Biochemist: The target is a peptidyl-prolyl cis-trans isomerase from the Patescibacteria group: MEAITDGQFDELKSEPIIPSSLGIEILVPGSGEAVKIGDRVKVNYSGSFLDGEEFDSNWNKGNPFIFPGGAGYVIKGWDFGLIGMRVGEKRKLTVPPELGYGVTGTPGGLIPPNATLVFEVELLGINNQ

The starting binder is a nanobody: QVQLVESGGGLVQAGGSLRLSCAASGFSLSTYNGHWYRQAPGKEREWVAAIPSGDGITHYADSVKGRFTISRDNAKNTVYLQMNSLKPEDTAVYYCNVVKVTDGIGFEEYWGQGTQVTVSS

Predicted starting complex, target first:
């Protein structure tokens, strides 16, 4: 199994189908290798509600957010929405509640129940393993 | 006090199987996503597998797909890694990591101390 090339078995992998409810728009294209599940990604981002009010951002703070992509370290909308990004790429993600914080929102109340969230995410780097 | 404790490591021949356990105490795993990592001598720690806290699919690194299975038992407050068809390349210290998404895009996490797996050829 491990000797078989990716090209022949990509469709046979049990990888998730990206939900149609997740809005993905490429704002700036990137180049190089695409993010795979488990890659350590380095990102800048901003998150806002549908009315444009920002609730979170690390933009211009000099502190990129680093985590394994697609691996449950972030909300499902990011787990799905960052796969396939290439370094330098910026995406706008429109995340419905079922791919965000759901019917409950967050314990601290920053994200209310049933919120649709809008993110801009810039991929700054992918760590090789 | 909050703890994650891995167990089940050991010496096994190539082709063999081991089951790792990661038991939590002092907090409930039910709202945490579970992960296994491993670190071989001289290498950086690498992600191995993930299991969501709720409904969702498990994920695996390409190097272990089809051989390893992550699972959880919330009643026992434990995450497991079933490792089959072990290879010498799987030799590493295996670490349990659990993650809870918080307000904003941040997360809260705990790590275990690791358990050694040695696969002899």

Numbering each chain sequentially, where do they meet?

Structural biologist: At an aromatic pocket and a neighboring loop. The binder's CDR3 places I105 among target Y45, F65, I75, W78 and F119, while binder H35, Y37, N97, V99 and F107 surround the target loop's Y73. These structures and all outcomes are computed predictions, and real binding may differ.

Biochemist: With H35→I and D103→L, is binding tightened or loosened?

Structural biologist: Greatly loosened, by prediction. H35 in CDR1 normally hydrogen-bonds to the backbone of target A71, and D103 in CDR3 to target T106. Neither hydrophobic replacement can do that, but the mutant has no reliable pose and the edits cannot be separated.

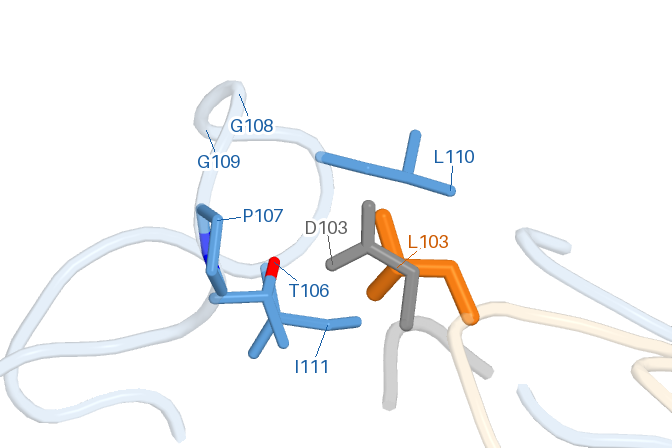
D103→L, with the old side chain gray, the new one orange and target T106 through I111 blue. Here and below, any dashes link polar atoms that lie close in one sampled model; the description keeps to bonds found in a majority of the models.

Biochemist: Is the T102→W mutant a stronger or weaker binder than the working design?

Structural biologist: Much weaker, as modelled, with no dependable placement. This CDR3 threonine only grazes target Y101, so its contacts don't explain the drop.

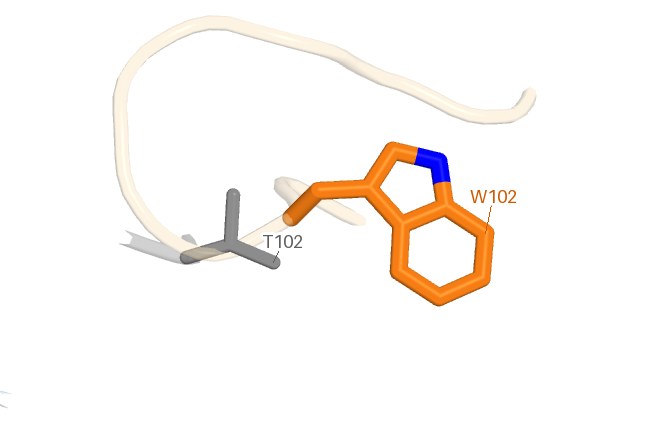
T102→W, with no target residue close enough to draw.

Biochemist: Does T102→S retain less affinity?

Structural biologist: Yes, far less is expected, and the pose is uncertain. Since both larger and smaller residues fare badly, threonine's branching may help shape CDR3.

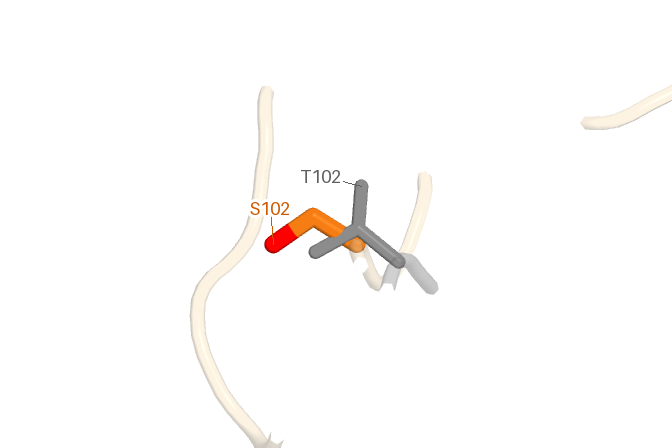
T102→S, with no target residue within drawing range.

Biochemist: Is H35→D with I57→L an improvement or a regression?

Structural biologist: A large predicted regression, without a settled pose. H35 rests against target A71 and Y73, whereas I57 in CDR2 only brushes target S14. That makes the histidine a suspect, though neither edit is isolated.

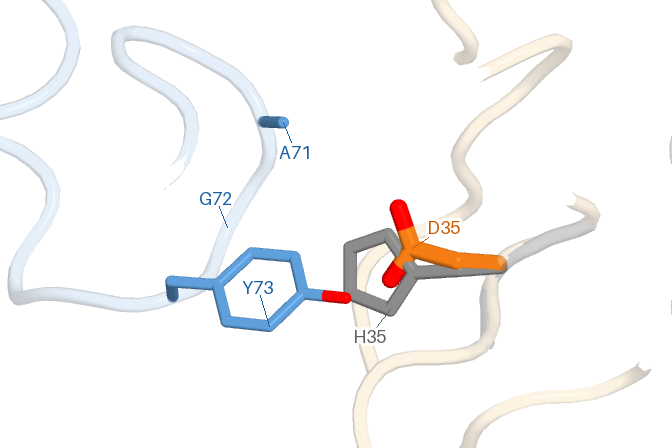
H35→D laid onto the earlier design's pose, beside target A71, G72 and Y73.

Biochemist: What's the effect of D103→V?

Structural biologist: Negative, as computed. Valine cannot keep aspartate's hydrogen bond to target T106, a possible cause, although its own contacts are uncertain.

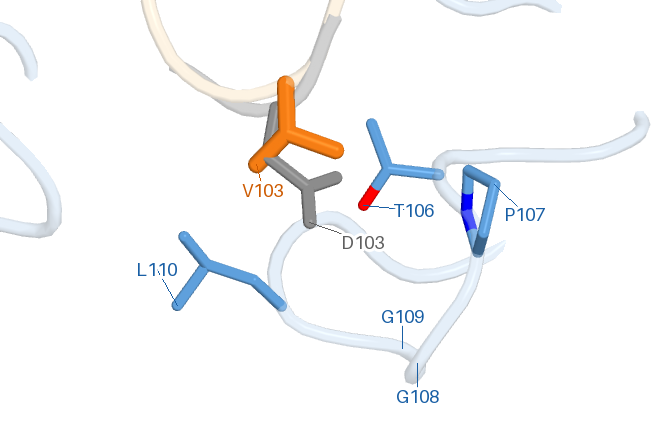
D103→V beside target T106 through L110.

Biochemist: Would you label V101→I a gain, a loss or neutral?

Structural biologist: A predicted gain, and it enters the working design. In CDR3, valine touches only target V74, while isoleucine also reaches Y73 and I75. Its extra carbon probably covers this hydrophobic patch more fully.

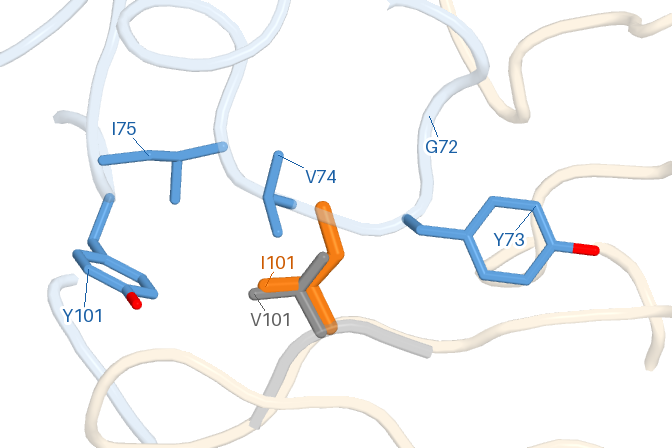
V101→I beside target G72 through I75 and Y101.

Biochemist: Does I105→T tighten or loosen binding?

Structural biologist: It loosens it sharply in the prediction, leaving no clear pose. Isoleucine occupies the aromatic pocket, its backbone bonded to target D56. Smaller, polar threonine alone probably leaves that pocket underfilled.

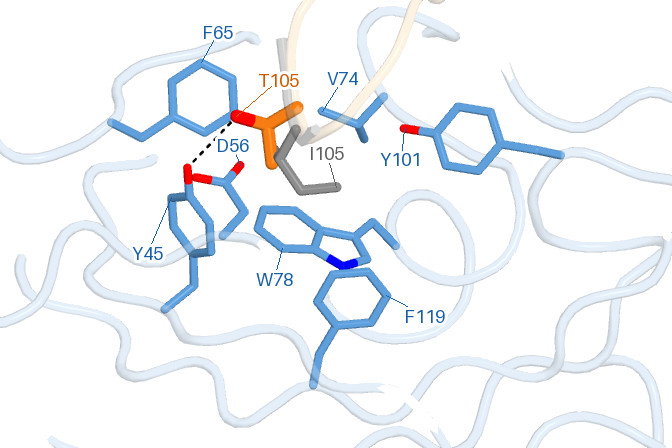
I105→T among target Y45, D56, F65, W78 and F119.

Biochemist: Is T31→G with I105→T stronger or weaker?

Structural biologist: Predicted to be much weaker, again without reliable placement. T31 in CDR1 has no consistent target contact, and glycine there evidently doesn't make up for losing the pocket isoleucine.

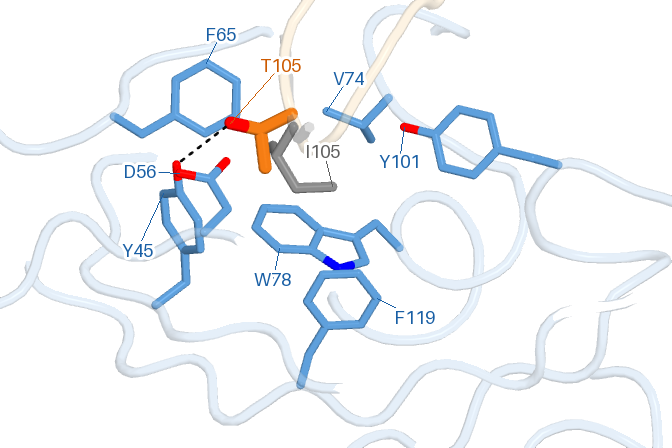
I105→T in this double mutant, with target Y45, F65, W78 and F119.

Biochemist: Does I101→K with I105→L retain less affinity?

Structural biologist: Yes, much less as modelled, and the new contacts are unclear. Lysine brings charge to a position facing target Y73, V74 and I75, while leucine reshapes the side chain in the pocket. Either could hurt.

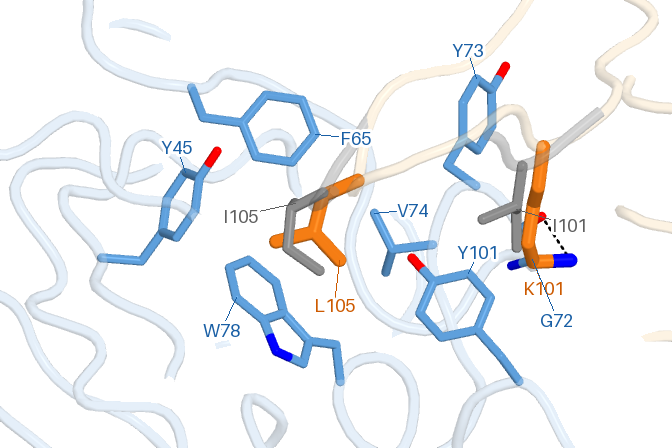
I101→K and I105→L near target Y45, F65, Y73, V74 and W78.

Biochemist: Is I101→V with F107→L an improvement or a regression?

Structural biologist: A steep computed regression, with no trustworthy pose. Valine undoes the earlier gain, and leucine removes a CDR3 ring lying against target F65 and Y73. The packing losses may compound.

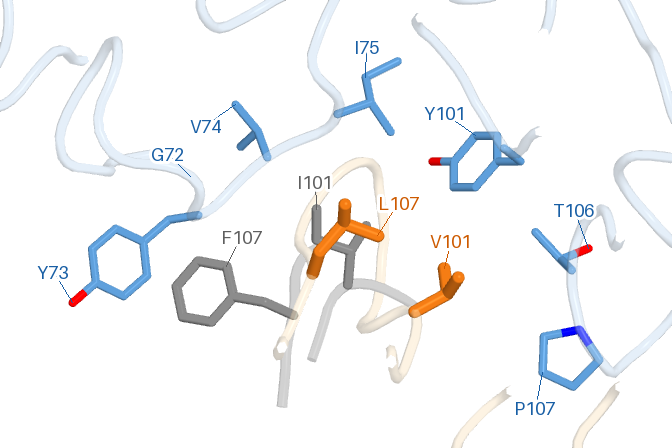
I101→V and F107→L, with target Y73, V74, I75 and Y101.

Biochemist: What does G104→L do to binding?

Structural biologist: Negative, by prediction. Leucine keeps glycine's backbone hydrogen bond to target Y101 and adds contact with target L110. However, binder D103 loses its L110 contact, and binder T102 and I105 lose backbone bonds to target Y101 and D56, suggesting that leucine disturbs its CDR3 neighbors.

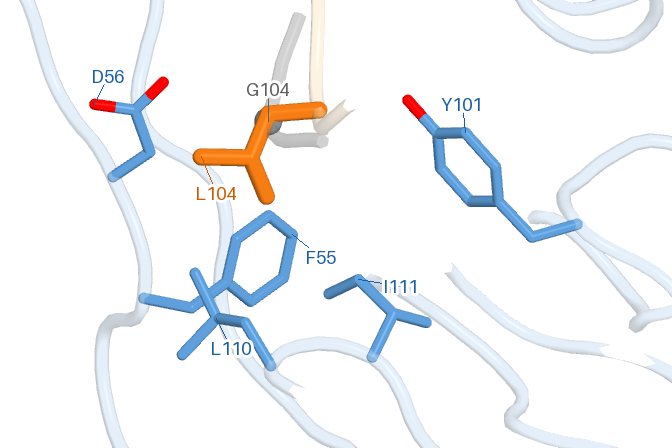
G104→L near target F55, D56, Y101 and L110.

Biochemist: Gain, loss or neutral for D103→E with F107→L?

Structural biologist: A heavy predicted loss, with the pose unresolved. Glutamate keeps the charge but may be too long for aspartate's bonds to target T106 and the G108 backbone. The ring against target F65 and Y73 also goes, so blame can't be assigned.

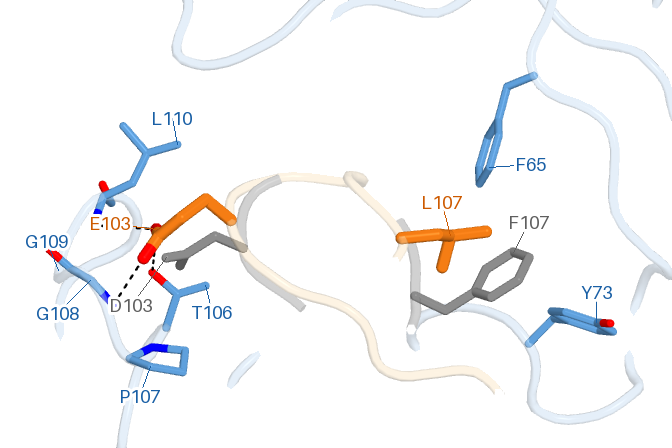
D103→E and F107→L, with target F65, Y73 and T106 through L110.

Biochemist: With P52→I, is binding tightened or loosened?

Structural biologist: Tightened, by the look of the prediction, so the working design keeps it. This CDR2 proline has no stable contact, and isoleucine only skims target A71 and G72. But binder D55 gains a salt bridge to target K76, perhaps because replacing proline lets CDR2 settle differently.

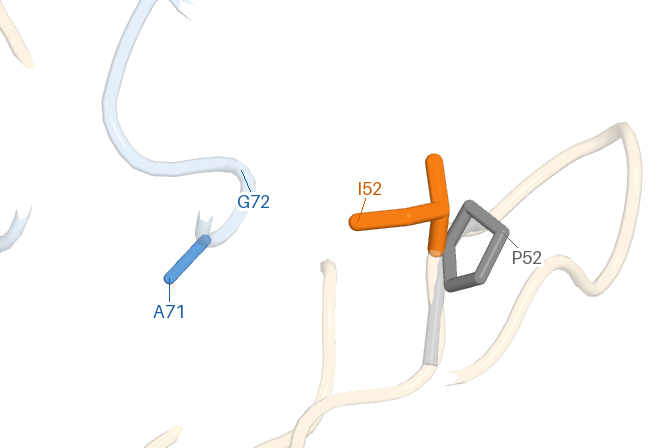
P52→I beside target A71 and G72.

Biochemist: Is the I105→F mutant stronger or weaker?

Structural biologist: Weaker, as computed. Phenylalanine touches the same pocket residues but loses the backbone bond to target D56. Binder G104 also loses its bond to target Y101, and binder F107 its contact with target F65. The ring may be too bulky for the loop to seat well.

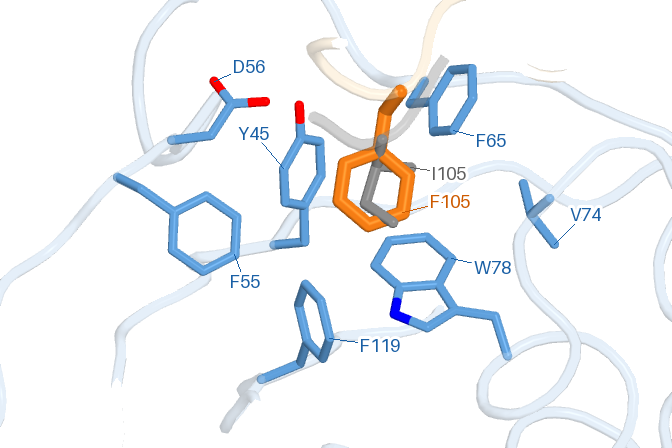
I105→F among target Y45, F55, D56, F65, W78 and F119.

Biochemist: Does G104→I with I105→T retain less affinity?

Structural biologist: No, it is predicted to hold more, and both edits join the working design. The pose shifts. I104 keeps the backbone bond to target Y101 and now nestles against target Y45, F55, W78, Y101 and F119, while T105 retains only Y45 and F65. Binder A50 gains contact with target A71, and binder D103 trades packing against target T106 for a backbone bond to Y101. Binder F107 leaves target F65.

Position 104 seems to take over filling the pocket, which would explain why threonine is now tolerated, though no mutant has G104→I alone.

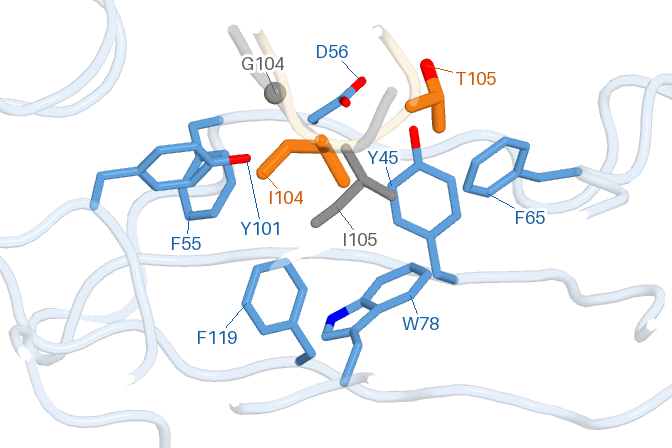
G104→I and I105→T among target Y45, F55, F65, W78, Y101 and F119.

Biochemist: Is F107→Y an improvement or a regression?

Structural biologist: Neither; it is modelled on par, so F107 stays. Both rings lie against target Y73, and the hydroxyl adds no evident bond.

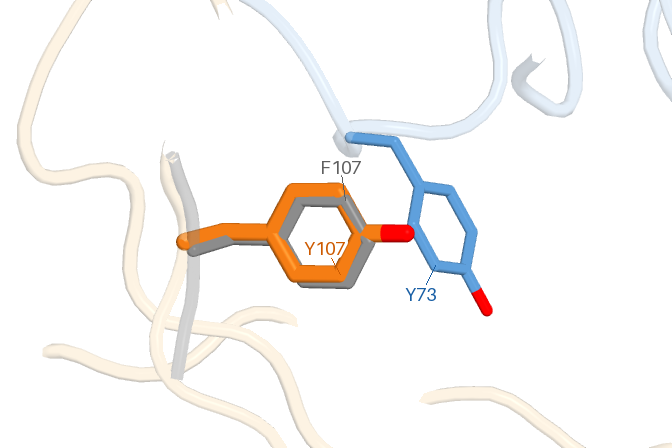
F107→Y beside target Y73.

Biochemist: What's the effect of N33→R?

Structural biologist: Strongly negative, by prediction. In CDR1, arginine keeps asparagine's bond to the target G72 backbone, adding one to the V74 backbone and a salt bridge to target D79. Binder I101 loses contact with target I75, but that hardly explains so large a drop. Extra contacts need not make a better design.

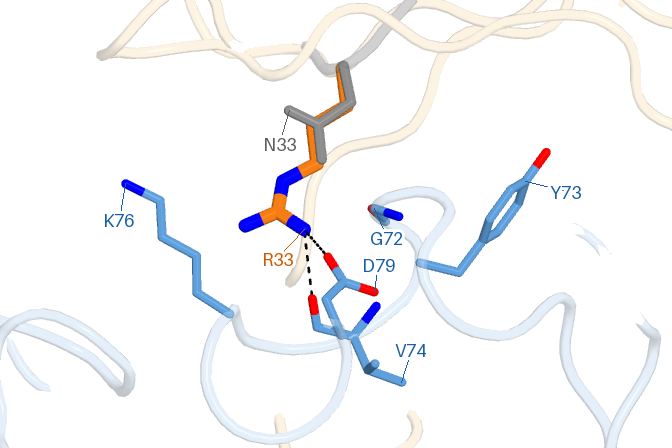
N33→R near target G72, V74, K76 and D79.

Biochemist: Which design comes out best overall?

Structural biologist: The one carrying P52→I, V101→I, G104→I and I105→T. It is predicted to bind far better than the start, with a confidently modelled interface: QVQLVESGGGLVQAGGSLRLSCAASGFSLSTYNGHWYRQAPGKEREWVAAIISGDGITHYADSVKGRFTISRDNAKNTVYLQMNSLKPEDTAVYYCNVVKITDITGFEEYWGQGTQVTVSS

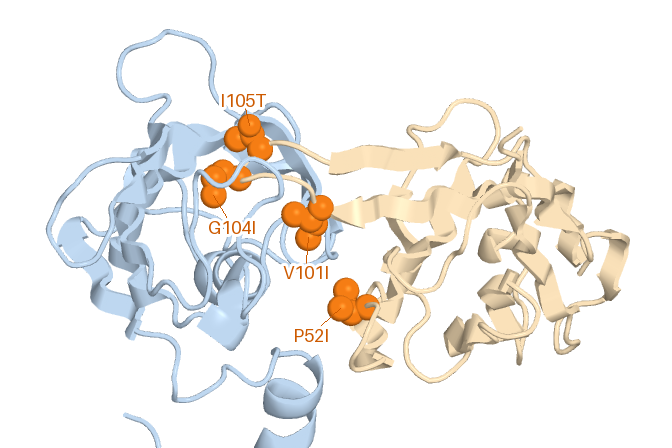
The final complex, with the target pale blue, the binder pale orange and side chains that differ from the start as orange spheres.

Biochemist: So what does this target want from a binder?

Structural biologist: The predictions favor isoleucine in the aromatic pocket, best supplied from binder position 104 with threonine at 105, and another isoleucine at 101 against target Y73, V74 and I75. Around target Y73, the favored binder keeps hydrogen bonds from Y37 and N97, and packing from H35, V99 and an aromatic ring at 107. Its polar N33 and H35 hold that loop's backbone, while W47 and H59 cover target I37. Isoleucine at binder 52 appears to help D55 pair with target K76.

In the binder, the predictions argue against tryptophan or serine at 102, valine at 103 and arginine at 33, and, from paired edits only, against replacing H35 or putting lysine at 101. At the pocket, they disfavor leucine at 104 beside I105, and either phenylalanine or threonine at 105 while 104 remains glycine.